# Antibody Fv variants against a stress responsive alpha-beta barrel protein

The target was a bacterial stress responsive alpha-beta barrel domain-containing protein.

Target sequence: MTTHIVLWKLADPAKKAEQAAEMKRRLENLVGQVPGLVSAKVAQGFNGYDVALVSTHESREALALYQEHPAHVAVKQYVHTVVSDRASCDFDAE

Starting Fv, with heavy and light chains each numbered sequentially: VH: EVQLVQSGAEVKKPGSSVKVSCKASGGTSKFYLDSWVRQAPGQGLEWMGGIYPLFGVTNYAQKFQGRVTITADESTSTAYMELSSLRSEDTAVYYCARKSFADKKTLKIEVSWGQGTLVTVSS VL: NFMLTQPHSVSESPGKTVTISCTRSSGSIESGRVYWYQQRPGSAPTTVIYRNIHRPSGVPDRFSGSIDSSSNSASLTISGLKTEDEADYYCQSFDYDLDIRVFGGGTKLTVL

Folding the sequences together gives this model.
């Protein structure tokens, strides 16, 4: 089990709630479409970063597959249109 | 089996532009990423940039930013790379590399390479 | 940006095993997906490994890829070497945040 954490800043603060909701809808909808994606939760942040993703994958290989999956690539293209900064941290379950 | 055919060799003067085409034939032509790679004589491979054809999103290596334009025409299964303000150090073989999914369930990837296009920049 | 460092050349006899290293200068090798390409003299490259460890159709299973986080490197291993494996080999990795790709300098494999 591998956990993928991503934090984003949005480019337009005036659209934060709208864009965070759209990111949540697109990212969480990948569950059931992407093999090895176990769970995904997206939430609007209230300090530092504007949007957070926590996803779990069956393995590091499942995470690598997720990054190239067509459904995820389509979501990534949308996310790139609205974000100004990204940070990530990936780790294995103990 | 997919075959990629690139446009023919070109001889160009410094300061001009070149546009190389990469046409797919023989099989499904649903590429999700088209990349352009060049190789100067006796040198290694250098990534220039790529396009995600479905959304028209491009990314370029910093070295080529402002001089390279990558496009795709899905109706003709053709990718294009245009390099402007040519210099002698742009003399190279230019390759297209196009990625598709052989199986979307397992995400088995096929990468097809064109034969290469020699662009010679000389005065 | 990061660099990928490969040995300039390696050589080994037919039937033996060779490993070609690819070391990433900054950021984790785990954060990018590693591809390996084979280029025979006078030919276009072909892809022998994608997404760290996978083989495209038609690539024999004697080609394998691996990742070593402790040395921040990827490796291509070719077992049962054949004279047809004599080629230049390039690794490529990915900067996910900038959405750019970087090639290693290449390794000339000689099969004696």
């Amino acid at each position: 089990m591998t956990t993928h954490i991503v934090l984003w800043k949005l480019a337009d603060p005036a659209k934060k709630a709208e864009q965070a909701a759209e990111m949540k809808r697109r990212l969480e909808n990948l569950v059931g479409q992407v093999p090895g994606l176990v769970s995904a939760k997206v939430a609007q942040g209230f300090n530092g970063y504007d949007v957070a993703l926590v996803s779990t994958h069956e393995s590091r290989e499942a995470l690598a597959l997720y990054q190239e999956h067509p459904a995820h690539v389509a979501v990534k293209q949308y996310v790139h249109t609205v974000v100004s900064d990204r940070a990530s941290c990936d780790f294995d379950a103990e | 089996e997919v075959q990629l055919v690139q446009s023919g060799a070109e001889v160009k003067k410094p300061g001009s532009s070149v546009k190389v085409s990469c046409k797919a034939s023989g099989g499904t032509s649903k590429f999700y990423l088209d990349s352009w790679v060049r190789q100067a004589p006796g040198q290694g491979l250098e990534w220039m940039g790529g396009i995600y054809p479905l959304f028209g999103v491009t990314n370029y290596a910093q070295k080529f930013q402002g001089r390279v334009t990558i496009t795709a025409d899905e109706s003709t299964s053709t990718a294009y790379m245009e390099l402007s303000s040519l210099r002698s150090e742009d003399t190279a073989v230019y390759y297209c590399a196009r990625k598709s999914f052989a199986d979307k369930k397992t995400l088995k990837i096929e990468v097809s390479w064109g034969q290469g296009t020699l662009v010679t920049v000389s005065s | 940006n990061f660099m990928l460092t490969q040995p300039h050349s390696v050589s080994e006899s037919p039937g033996k095993t060779v490993t070609i290293s690819c070391t990433r200068s900054s950021g984790s090798i785990e954060s990018g997906r590693v591809y390996w390409y084979q280029q025979r003299p006078g030919s276009a490259p072909t892809t022998v490994i994608y997404r760290n460890i996978h083989r495209p159709s038609g690539v024999p299973d004697r080609f394998s890829g691996s990742i070593d986080s402790s040395s921040n490197s990827a490796s291509l291993t070719i077992s049962g070497l054949k004279t047809e494996d004599e080629a230049d080999y390039y690794c490529q990795s990915f900067d996910y945040d900038l959405d750019i790709r970087v090639f290693g300098g290449g390794t000339k494999l000689t099969v004696l």

Every structure and binding effect we will look at was inferred by computation, and none was measured.

## Trial 1: heavy Y52R

For the heavy Y52R variant, predicted binding deteriorated. In the starting design, our first template, this CDR-H2 tyrosine rested against target V73. With arginine, the complex could not be placed reliably, so we can only suspect that a charge was a poor partner for that nonpolar spot. The tyrosine stayed.

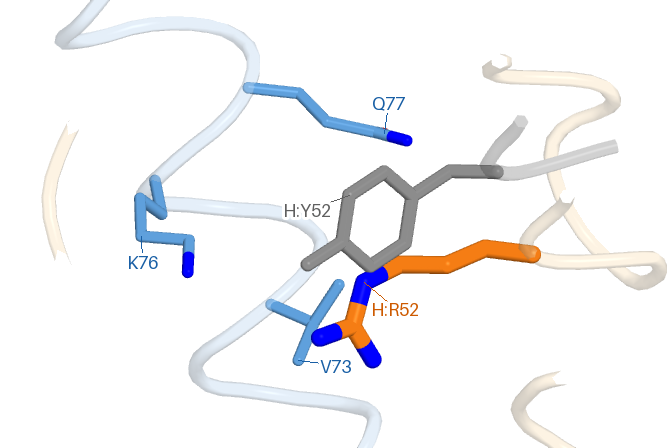
Heavy Y52R is shown with target V73, K76 and Q77, with the old side chain gray, the new one orange and target residues blue. The close-ups each come from a single predicted structure, whose polar contacts are dashed; the text goes by what most predictions agree on, which may be fewer bonds.

## Trial 2: light Y35K

Applied to the same template, light Y35K was predicted to be detrimental to binding. The CDR-L1 tyrosine had hydrogen-bonded to target E68. You might expect lysine to suit a glutamate, but no dependable binding geometry emerged, and the mutation was dropped.

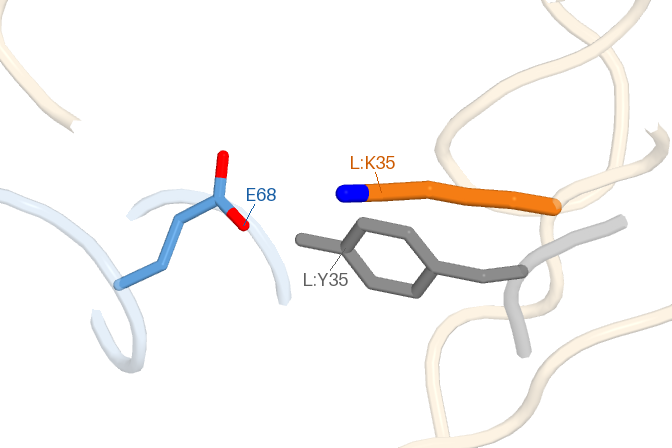
Light Y35K is shown beside target E68.

## Trial 3: heavy F101Y

When heavy F101Y was introduced, the computed verdict was impairment. The CDR-H3 phenylalanine had leaned on target P70. Tyrosine added only a hydroxyl, yet the modelled complex was too uncertain to tell us why that mattered. The template stood.

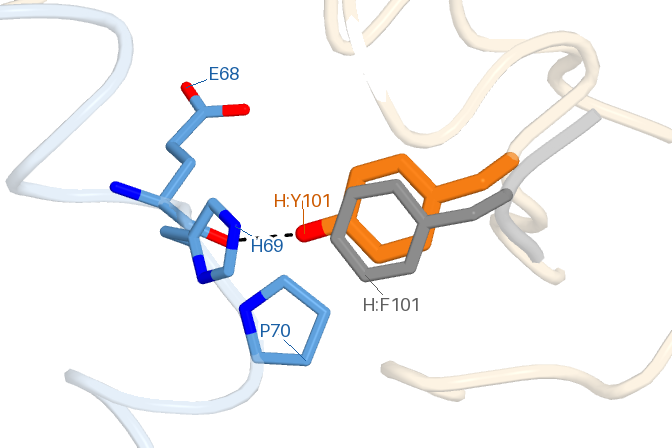
Heavy F101Y appears with target E68, H69 and P70.

## Trial 4: light R33S

Light R33S brought a large predicted improvement. The CDR-L1 arginine had looked useful, lying against target Q67 and E68 with a hydrogen bond to the first and a salt bridge to the second. Serine only grazed target A64 and E68.

But notice what happened elsewhere: light F94 settled against target E68, and light D97 gained hydrogen bonds to target H80. Perhaps the long arginine had kept its neighbours from seating well. This variant became the template.

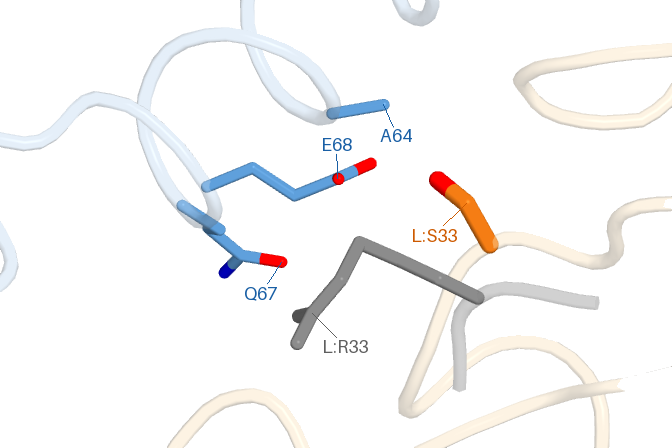
Light R33S is drawn with target A64, Q67 and E68.

## Trial 5: heavy L107H

According to the structural model, heavy L107H left binding essentially unaffected. Histidine covered target P35 and L65, as the CDR-H3 leucine had. Light E30 gained packing against target R60, while heavy F55 left target A71 and light D97 lost its bonds to target H80. With no net gain, leucine stayed.

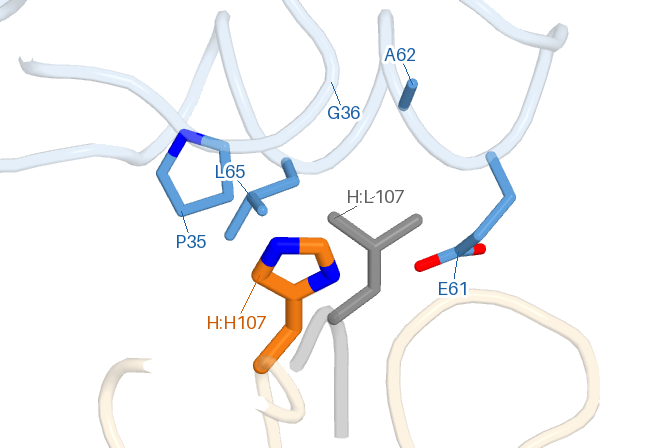
Heavy L107H is shown among target P35, G36, E61, A62 and L65.

## Trial 6: heavy F101Y

Heavy F101Y, now on the template carrying light S33, had no appreciable effect on predicted binding. Phenylalanine merely brushed target H69, and tyrosine brushed target H69 and P70. A ring so loosely engaged presumably had room for a hydroxyl. The template was unchanged.

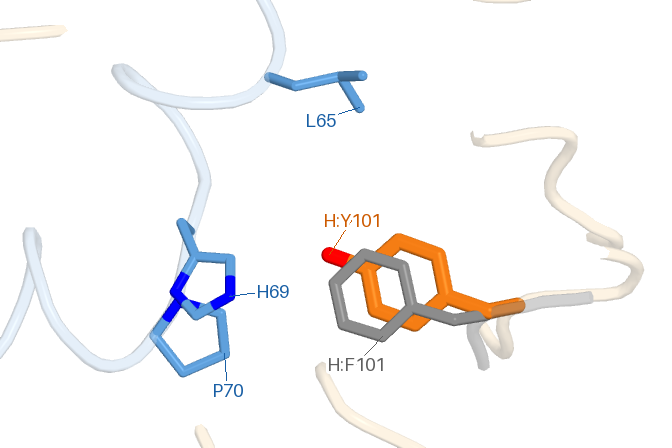
Heavy F101Y is drawn with target L65, H69 and P70.

## Trial 7: light E30H/D97P

For the light E30H/D97P variant, predicted binding deteriorated sharply. Light E30 in CDR-L1 had formed a salt bridge with target R60. Light D97 in CDR-L3 had formed another with target R86 and hydrogen-bonded to target H80.

Both negative charges were now gone, and proline also constrained the backbone. No trustworthy complex emerged, and we could not divide the blame. Neither mutation was kept.

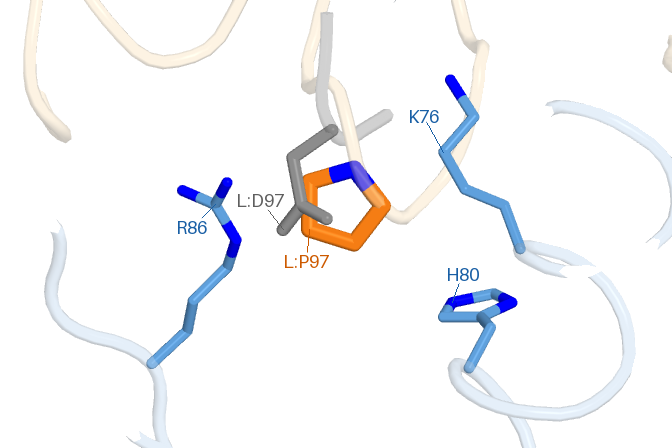
Light D97P appears with target K76, H80 and R86.

## Trial 8: light Y35R

Light Y35R was predicted to be strongly detrimental. Tyrosine had offered target E68 both a hydrogen bond and a ring to rest against. Arginine replaced these with a salt bridge, and light D97 lost a hydrogen bond to target H80. As lysine had already suggested, positive charge seemed no substitute for this tyrosine, which stayed.

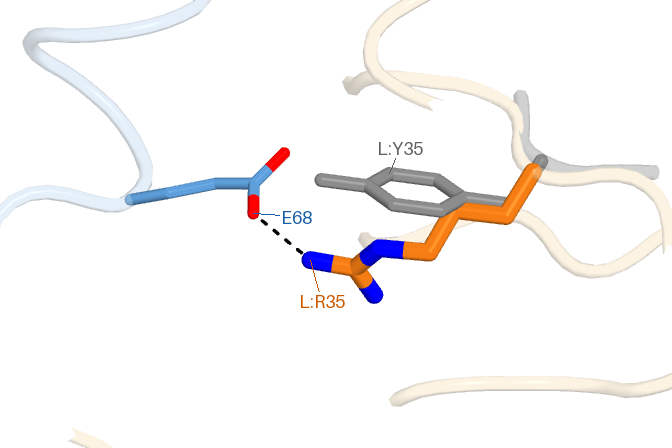
Light Y35R is shown beside target E68.

## Trial 9: heavy V57L/F101L

With heavy V57L/F101L introduced, the modelled verdict was impairment. In CDR-H2, leucine extended the valine's contact with target Q77 to V73 and A74. In CDR-H3, leucine made no lasting contact where phenylalanine had skimmed target H69. Light D97 also lost a hydrogen bond to target H80. Either mutation could have been responsible, and both were set aside.

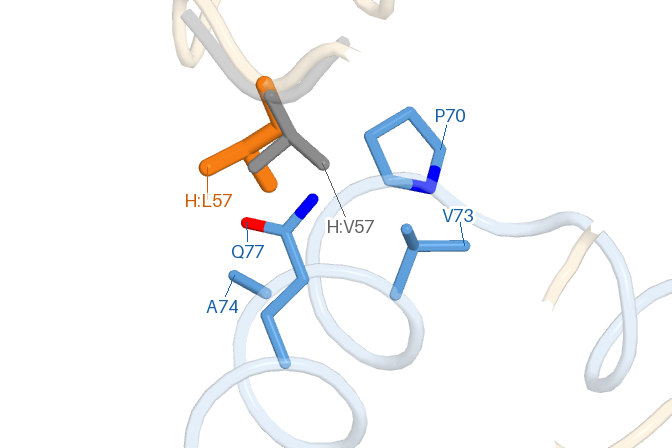
Heavy V57L is drawn with target P70, V73, A74 and Q77.

## Trial 10: heavy V57L/light Y35K

Heavy V57L/light Y35K gave a large predicted impairment. The leucine reached target A74 as well as Q77, while lysine exchanged the tyrosine's hydrogen bond and packing for a salt bridge to target E68. Heavy F55, light F94 and light D97 each lost a contact.

The earlier losses at light position 35 made lysine the natural suspect, although heavy V57L was never tested alone. The template held.

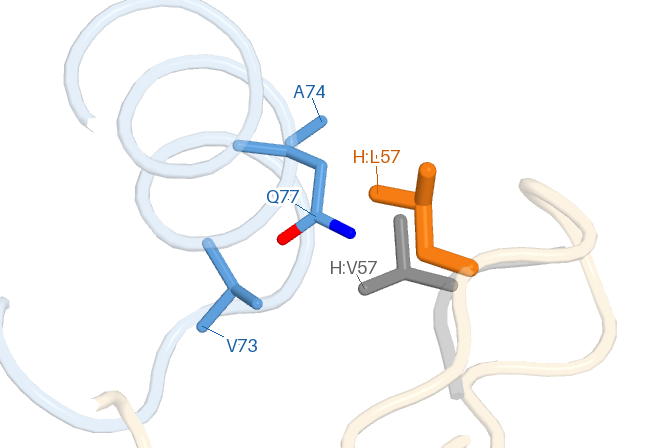
Heavy V57L appears with target V73, A74 and Q77.

## Trial 11: light F94R

According to the model, light F94R decreased binding. This CDR-L3 arginine kept the phenylalanine's packing against target E68 and added a hydrogen bond to the backbone of target Q67. However, it also brought a positive charge close to target K76, and repulsion plausibly outweighed the new bond. Phenylalanine was retained.

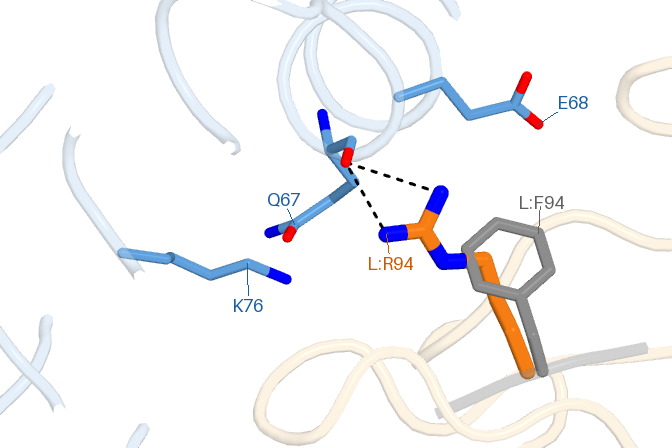
Light F94R is shown with target Q67, E68 and K76.

## Trial 12: heavy K99R/light Y96T

Heavy K99R/light Y96T greatly improved predicted binding. The CDR-H3 lysine had formed a salt bridge with target E68, which arginine scarcely reached. In CDR-L3, threonine preserved the tyrosine's packing against target Q67 and its backbone hydrogen bond to target K76.

Again, the gains lay elsewhere. Heavy F31 met target H69 and P70, and heavy N59 hydrogen-bonded to target Q77, while heavy Y32, light R51 and light H54 each gave up a packing contact. That suggested a better seating of the Fv, though neither mutation could be credited alone. The pair entered the template.

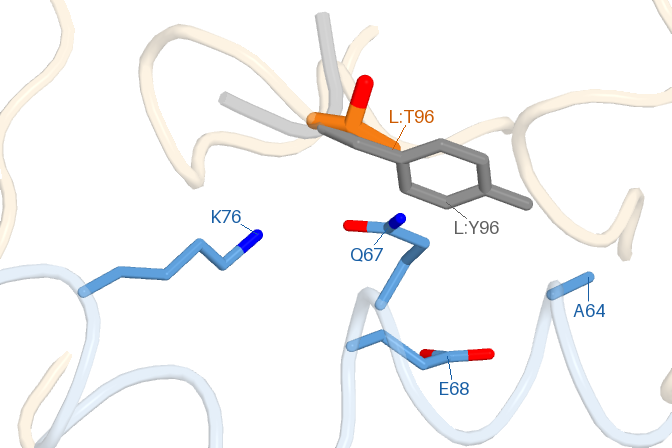
Light Y96T is drawn with target A64, Q67, E68 and K76.

## Trial 13: heavy F31Y

For the heavy F31Y variant, predicted binding remained about the same. The CDR-H1 ring stayed against target H69 but traded its contact with target P70 for a hydrogen bond to target Q33. It was apparently an even exchange, and the template kept phenylalanine.

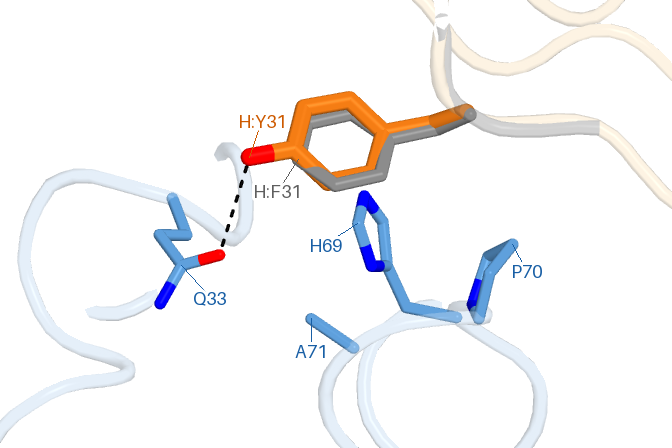
Heavy F31Y appears with target Q33, H69, P70 and A71.

## Trial 14: heavy F101Y

Applied to this template, heavy F101Y was predicted to be neutral. By now the phenylalanine nestled among target L65, E68, H69 and P70. Tyrosine kept that packing and hydrogen-bonded to the side chain and backbone of target E68, while light R51 gained a bond to the backbone of target E61.

Against that, heavy N59 lost its bond to target Q77, and heavy L107 and light R101 lost some packing. The changes may have cancelled, and the mutation was not carried forward.

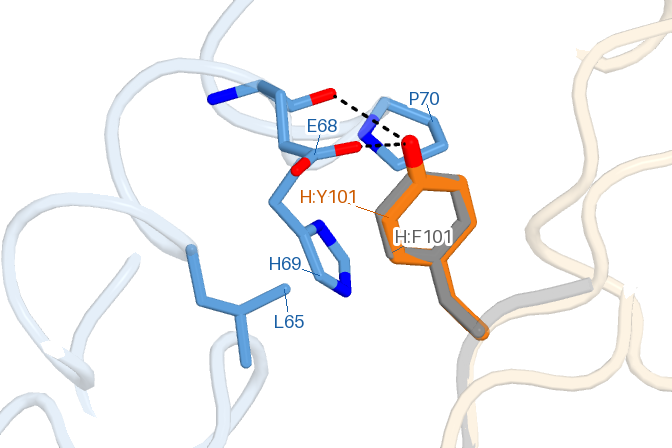
Heavy F101Y is shown among target L65, E68, H69 and P70.

## Trial 15: heavy F101T/light R51K

When heavy F101T/light R51K was introduced, the computed verdict was severe impairment. Threonine held none of the ring's contacts. In CDR-L2, lysine lay against target L65 but lacked the arginine's salt bridge to target E61. Heavy N59, heavy I109 and light Y35 lost contacts too.

Removing the ring from its niche was a plausible cause, but the lost salt bridge could also have mattered. Both mutations were discarded.

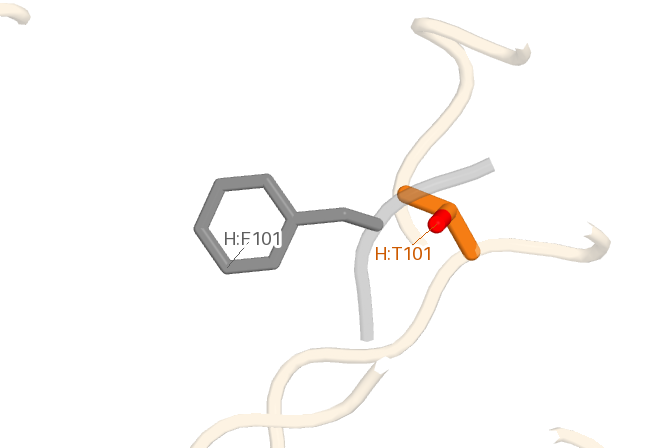
Heavy F101T is shown with the old binder laid onto the new pose and no target residue near enough to draw.

## Trial 16: light R101Y

Light R101Y yielded a predicted improvement. The CDR-L3 arginine had packed against target E68 and formed a salt bridge with it. Tyrosine kept the packing and supplied a hydrogen bond instead, and light S33 gained its own bond to that glutamate. Once more, target E68 seemed better served by neutral donors. This variant became the template.

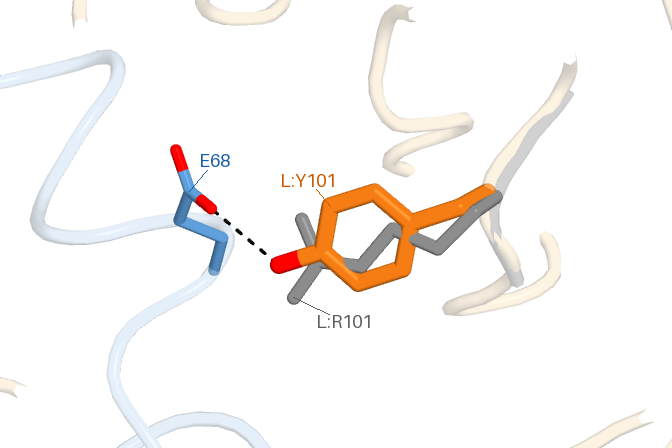
Light R101Y is drawn beside target E68.

## Trial 17: light S33N/F94K

According to the structural model, light S33N/F94K greatly decreased binding. Asparagine kept the serine's hydrogen bond to target E68, packed against target A64 and E68, and bonded to the backbone of that alanine. Lysine bonded to the backbone of target Q67, but gave up the ring's packing against target Q67 and E68 and approached the like charge of target K76.

Light R51 and D97 gained contacts, while heavy N59, light D99 and light Y101 each lost one. The echo of light F94R pointed toward the lysine without clearing the asparagine. The template stayed as it was.

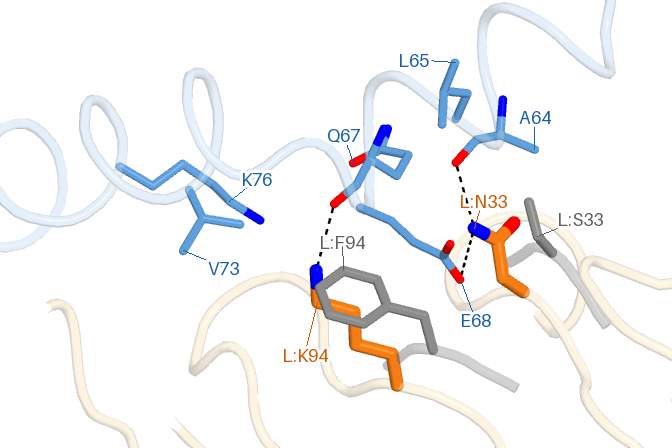
Light S33N/F94K appears with target A64, L65, Q67, E68, V73 and K76.

## Heavy K99R with light R33S/Y96T/R101Y

So where did we end up? The best design came from trial 16 and carried heavy K99R with light R33S/Y96T/R101Y. It was predicted to bind far better than the start, and its interface was modelled with confidence.

Final sequence: VH: EVQLVQSGAEVKKPGSSVKVSCKASGGTSKFYLDSWVRQAPGQGLEWMGGIYPLFGVTNYAQKFQGRVTITADESTSTAYMELSSLRSEDTAVYYCARRSFADKKTLKIEVSWGQGTLVTVSS VL: NFMLTQPHSVSESPGKTVTISCTRSSGSIESGSVYWYQQRPGSAPTTVIYRNIHRPSGVPDRFSGSIDSSSNSASLTISGLKTEDEADYYCQSFDTDLDIYVFGGGTKLTVL

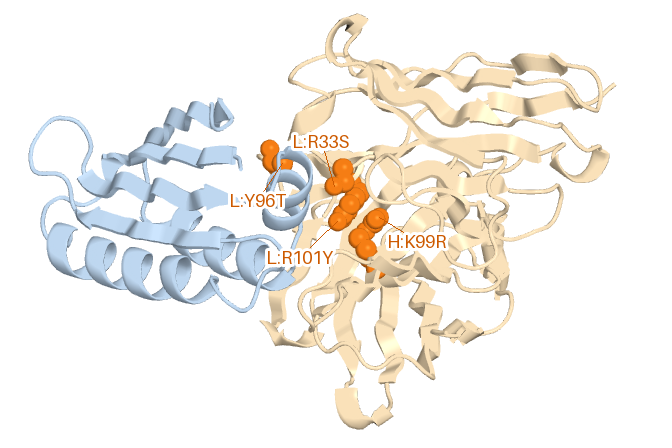
The whole final complex is shown with the target pale blue, the binder pale orange and the side chains that differ from the start as orange spheres.

## What the predictions favored

If you remember one residue, make it target E68. The predictions favored surrounding this helical glutamate with neutral hydrogen-bond donors, namely a small serine at light 33 and tyrosines at light 35 and 101, together with the rings of light F94 and heavy F101. Every improvement removed a salt bridge to it, and every variant with lysine or arginine at light 35 or 94 fared worse.

The heavy chain supplied much of the nonpolar packing. Heavy F31, Y52, F55 and V57 covered the target from H69 to Q77, with heavy N59 adding a hydrogen bond, while heavy L107 and I109 met target L65. Heavy 101 appeared to want an aromatic ring: tyrosine matched phenylalanine except in the starting design, whereas leucine and threonine occurred only in losing pairs. Light 96 needed no ring, since threonine kept the contacts with target Q67 and K76.

The salt bridges in the final interface came from acidic side chains, light E30 with target R60 and light D99 with target K76. The predictions thus favored keeping those acids, the aromatic packing and the neutral donors, and avoiding arginine at heavy 52, positive charge near target K76, and the trade of a well-placed ring for a salt bridge to target E68.